Q: The target is a DUF1902 domain-containing protein from Alcaligenaceae, and the binder is a nanobody, numbered sequentially along its chain.

Target: MYRVGLPFWKQVARAGLRVSFRVDVSYDKEAQVYLATSPDLKGFIVEAASMDELAREANEVVCMLMETKLHSSKAKAEPIYHHIGAAVASA

Starting nanobody: QVQLQESGGGLVQAGGSLRLSCAVSGIDASASSMYWYRQAPGKQRELVAIIGKRHYKDYADSAKGRFTISRDNTKNTVYLQMDNLKPEDTAVYYCNAVYRGSNYWGQGTQVTVSS

Folding the sequences together gives this model.
Amino acid sequence: MYRVGLPFWKQVARAGLRVSFRVDVSYDKEAQVYLATSPDLKGFIVEAASMDELAREANEVVCMLMETKLHSSKAKAEPIYHHIGAAVASA
Amino acid sequence: QVQLQESGGGLVQAGGSLRLSCAVSGIDASASSMYWYRQAPGKQRELVAIIGKRHYKDYADSAKGRFTISRDNTKNTVYLQMDNLKPEDTAVYYCNAVYRGSNYWGQGTQVTVSS
């Protein structure tokens, strides 16, 4: 998949081809939520109590951001999750 | 029905401060991430600040160190504190929420910074 932020990624996405974007996931121990942000997609933020909820909300957020940035409901972007070095809450 | 209403804009001299408010109705202000955008005449709308459902905050490079986003859940309101304002900050400021697959926008509030 072609990555958001590479040359011509907007044209690829507008053509209806799937693009990818990196998602950094950490756990906020004080708030007891997972936090997802993206170095590739400005404005992407999801906070959720579980990874299942996070994945569902991420799909809603990315669709709205693609519509806002590209003026296209056809654009599809796949999150590629990376857990970053923030403390992971112990059970 | 989700509605967003901005207020607090006005005319201010460079170096001054303003606090914008976004009154939220139809949902709790903490139910979604909230955004501030701005649009100067002849320019595209640009992202200024983000506040997550909990504690996450982020800012555009042009706003870092000068603007602060916050939320008061008892008033169901999101704020943008703008300090050390510059003429380049002159724009209509919009608050925005993405909630359950829909975009919601306020009508905007004008901020004008004179030199």

A: All structures and outcomes here are computed predictions, not measurements.

Q: Should Y35Q, in CDR1, go into affinity maturation?

A: No; it is predicted to undermine binding. Y35 rests against the target's loop residue G43 and hydrogen-bonds to its backbone. With glutamine, no reliable binding pose emerges, perhaps because a flexible amide cannot replace the ring's broad surface.

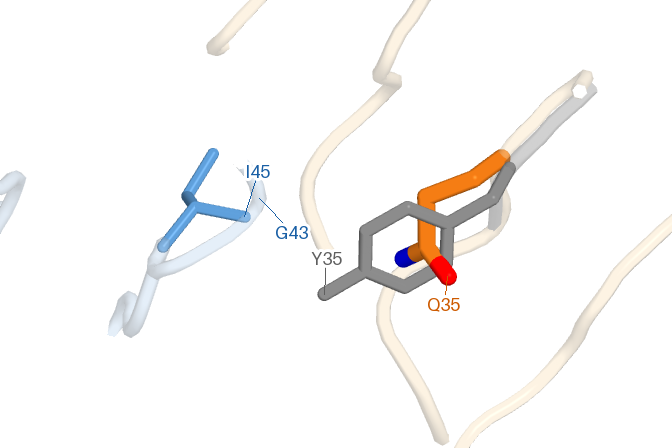
Y35Q near target G43 and I45, with the old side chain gray, the new one orange and target residues blue. Here and below, any dashes link polar atoms that lie close in one sampled model; the text counts only contacts that most of the models share.

Q: Would Y56H/G101F bind more weakly than the parent, or more strongly?

A: Probably neither; the predictions are roughly equal. In CDR2, H56 keeps the tyrosine's contact with target L35 but trades T37 and I45 for a hydrogen bond to E47. In CDR3, G101 only grazes target E60, whereas F101 lies against N59, E60 and C63. Binder K53 loses some contact with E47, so gains and losses may cancel. The starting design remains the parent.

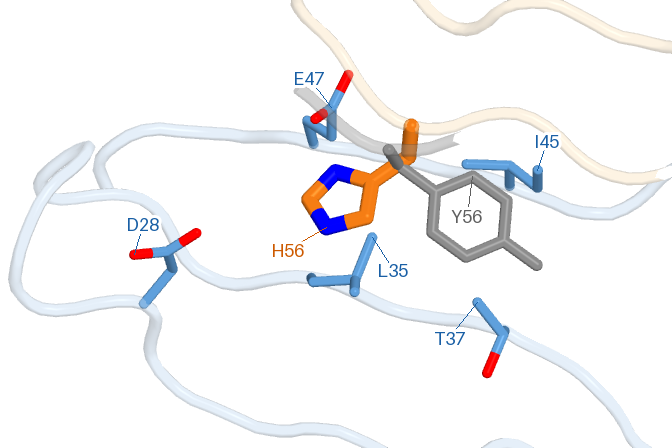
Y56H with target D28, L35, T37, I45 and E47.

Q: How does H55N/G101V affect affinity?

A: Predicted affinity falls sharply. Binder H55 only brushes target D28, A31 and E47, and G101 brushes E60, yet the variant has no dependable pose. Such light contacts don't explain the loss, and neither change can be singled out.

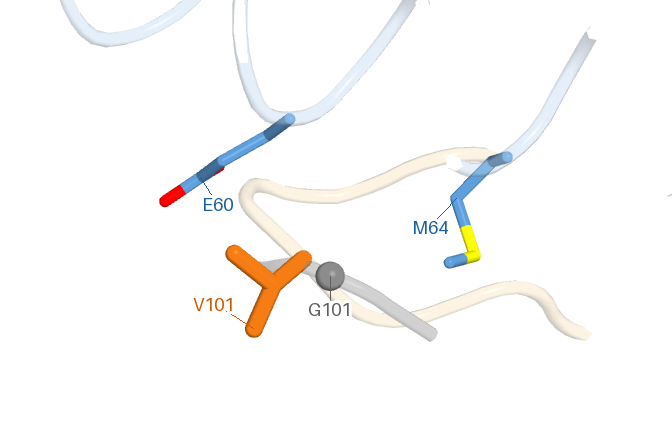
G101V laid onto the parent's pose, near target E60 and M64.

Q: S102N would impair recognition of the target. True?

A: Not true; predicted recognition stays steady. Neither serine nor asparagine makes lasting contact from this CDR3 position, which may explain the tolerance. The change is not kept.

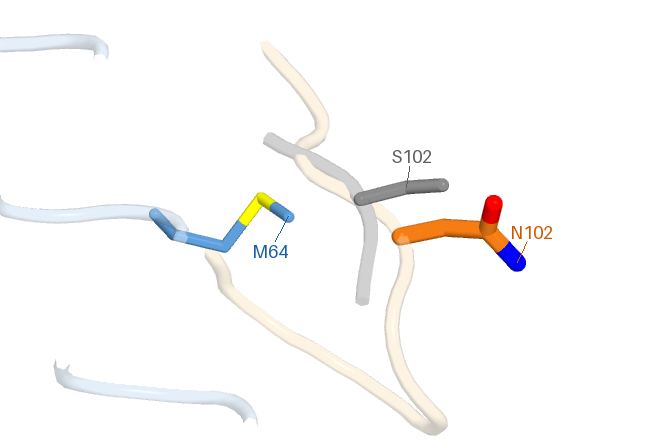
S102N near target M64.

Q: Is Y35L worth carrying forward?

A: No; it is expected to undermine binding severely. The tyrosine's contacts with target G43 give way to no credible pose. Since glutamine also falls short, the position seems to need more than polarity or hydrophobicity alone, possibly an aromatic ring's size and shape.

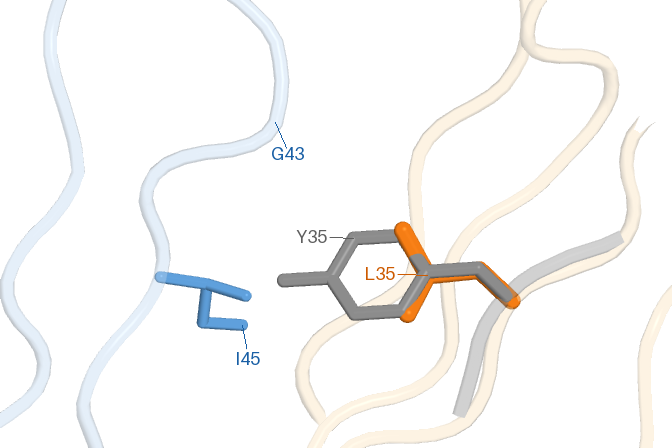
Y35L laid onto the parent's pose, near target G43 and I45.

Q: Would R54Y/Y56H bind more weakly or more strongly?

A: More strongly, by prediction, and it becomes the parent. In CDR2, Y54 keeps the arginine's contacts with target A31, V33 and E47, and a ring plausibly suits the first two, which are nonpolar. H56 leaves T37 and I45, stays against L35, and hydrogen-bonds to D28 and E47, acidic strand residues that suit a donor. The gain comes although binder Y35 loses its hydrogen bond to G43, and the credit belongs to the pair.

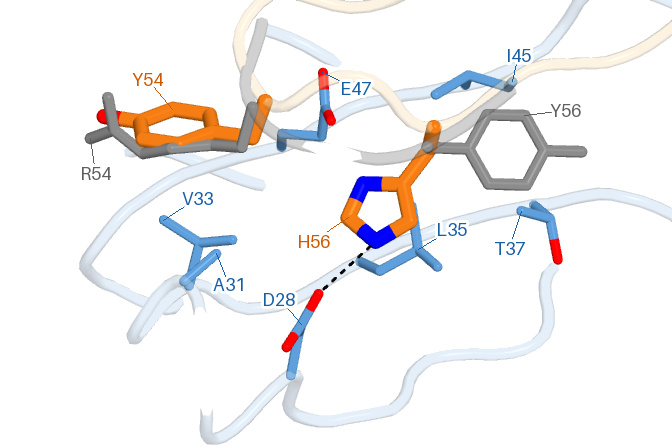
R54Y/Y56H with target D28, A31, V33, L35, T37, I45 and E47.

Q: What does H55D do to affinity?

A: Nothing discernible in the prediction. Both side chains merely skim target E47, perhaps too lightly for the added negative charge to matter. The parent stands.

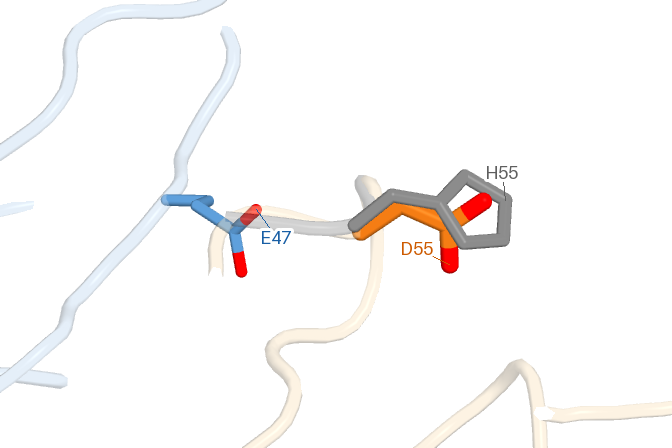
H55D near target E47.

Q: V98L would impair recognition. True?

A: Not true; predicted recognition improves. In this parent, CDR3's V98 has no stable contact, while the longer leucine reaches V61 on the target's helix, likely a good hydrophobic match. Binder Y35 also gains contact with M64, though W105 loses T68. This design is the new parent.

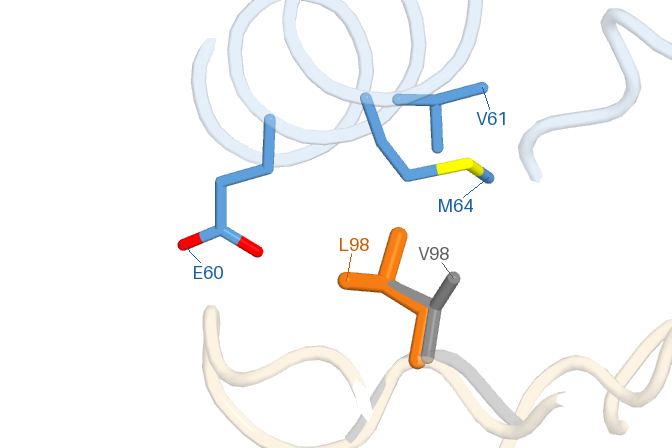
V98L with target E60, V61 and M64.

Q: Should K53P, in CDR2, go into maturation?

A: No; it appears to weaken modelled binding. K53 forms a salt bridge with target E57 and hydrogen-bonds to E47 through its backbone. Proline, with neither a charge nor a backbone NH, makes neither interaction. Binder H55 also loses a backbone hydrogen bond to E47.

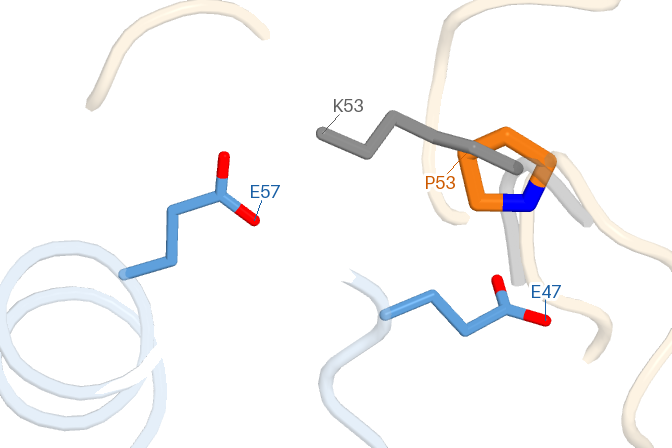
K53P with target E47 and E57.

Q: Would S33Y, in CDR1, weaken or strengthen binding?

A: Strengthen it, according to the prediction. Serine makes no consistent contact. Tyrosine nestles against target V46 and V61 and hydrogen-bonds to E57 and the backbone of E47. Its ring and hydroxyl seem to suit this mixed nonpolar and polar site between strand and helix. The change joins the parent.

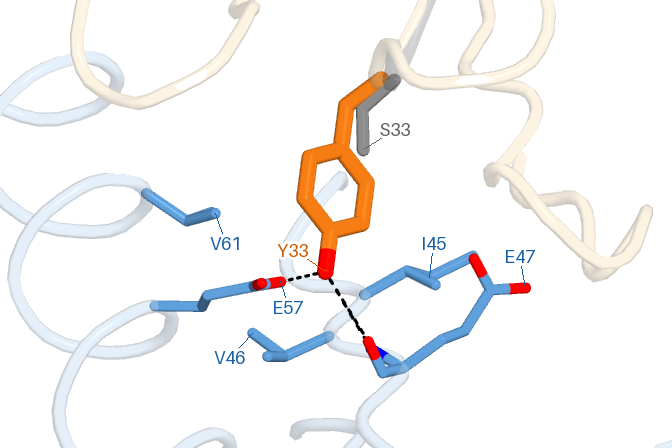
S33Y with target I45, V46, E47, E57 and V61.

Q: How does H55D affect affinity in this new parent?

A: It has no discernible predicted effect. Histidine and aspartate again only graze target E47, suggesting a peripheral side chain. H55 stays.

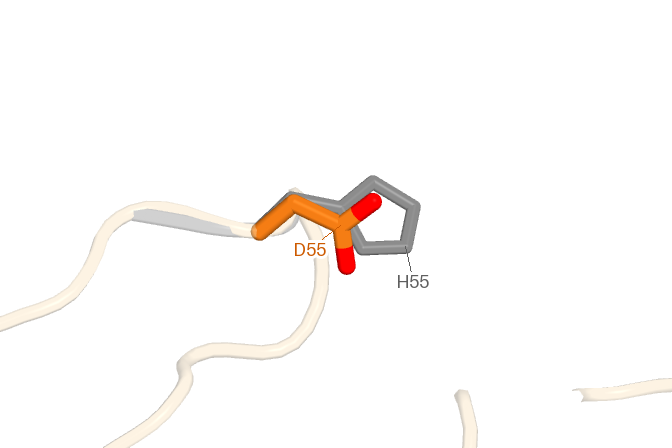
H55D, with no target residue close enough to draw.

Q: A31S, in the binder's CDR1, would impair recognition. True?

A: Not true; modelled recognition holds level. Neither small side chain engages the target steadily, so the added hydroxyl apparently finds no partner there. The parent is unchanged.

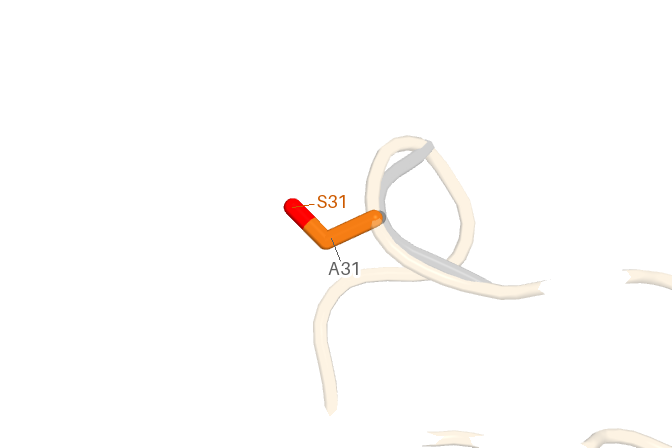
A31S, with no target residue near enough to show.

Q: Should Y33R be taken forward?

A: No; it is predicted to reduce binding. Arginine forms a salt bridge with target E57, hydrogen-bonds to the I45 backbone and still touches V61. But it gives up the tyrosine's contacts with V46 and the E47 backbone, so complementary charge seems not to make up for the ring's fit.

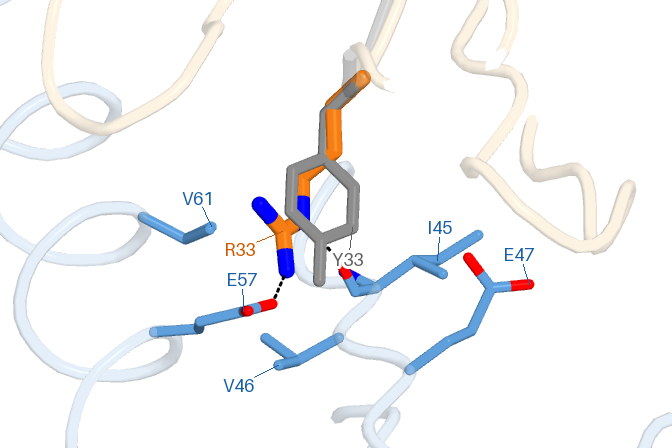
Y33R with target I45, V46, E47, E57 and V61.

Q: Would Y33P be weaker than the parent, or stronger?

A: Weaker, the prediction suggests. Proline holds none of the tyrosine's contacts and is probably too short to fill the site. Binder D58 also loses its hydrogen bond to the target's G43 backbone.

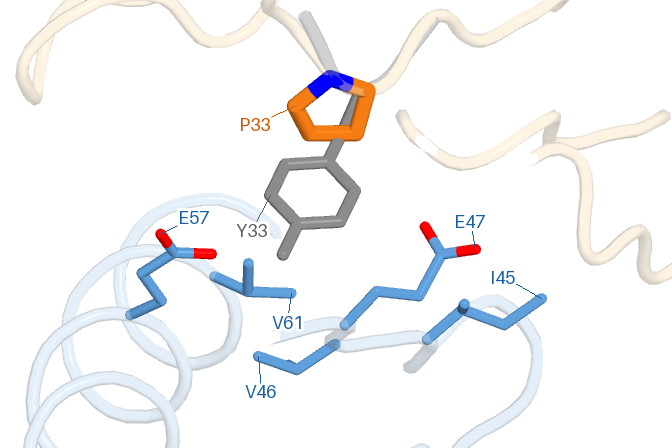
Y33P with target I45, V46, E47, E57 and V61.

Q: What is the effect of G52K, in CDR2?

A: Predicted affinity drops steeply. Glycine only skims target E47, while lysine presses against I45 and E47. Despite new contacts from CDR3, binder Y33 loses target V61, I50 loses G43 and Y54 loses A31. The bulk probably pushes these residues out of place.

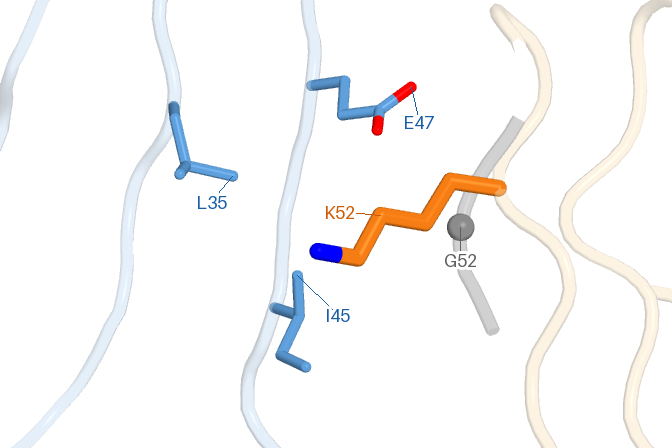
G52K with target L35, I45 and E47.

Q: Y33L would impair recognition. True?

A: True, as modelled. Leucine only brushes target I45, E47, E57 and V61, and its side chain cannot make the tyrosine's hydrogen bonds. Binder D58 also lets go of G43 and I45. Hydrophobicity alone seems insufficient here.

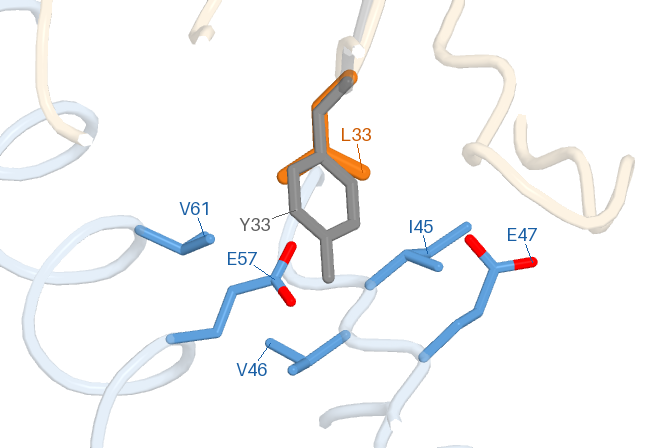
Y33L with target I45, V46, E47, E57 and V61.

Q: Which design is best overall?

A: The one carrying S33Y/R54Y/Y56H/V98L. It is predicted to bind far better than the start, with a confidently modelled interface.

Final nanobody: QVQLQESGGGLVQAGGSLRLSCAVSGIDASASYMYWYRQAPGKQRELVAIIGKYHHKDYADSAKGRFTISRDNTKNTVYLQMDNLKPEDTAVYYCNALYRGSNYWGQGTQVTVSS

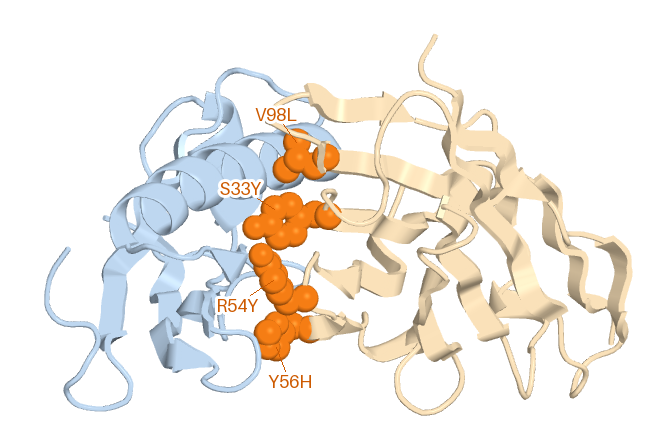
The final complex, target pale blue and binder pale orange, with changed side chains as orange spheres.

Q: What does this target want from a binder?

A: The predictions favor tyrosine at binder position 33, covering target V46 and V61 while hydrogen-bonding to E57 and E47. They also favor tyrosine at 35, which ends up against target M64, and the reach of leucine at 98, against E60 and V61.

In CDR2, they favor a tiny residue at 52 and lysine at 53, pairing with target E57. Y54 and H56 are favored together, the ring against target A31 and V33 and the histidine bonding to D28 and E47.

Binder positions 31, 55 and 102 tolerate the single changes tried, with no predicted gain. The predictions argue against bulk at 52, proline at 53, the H55N/G101V pair and the nonaromatic replacements tried at 33 and 35.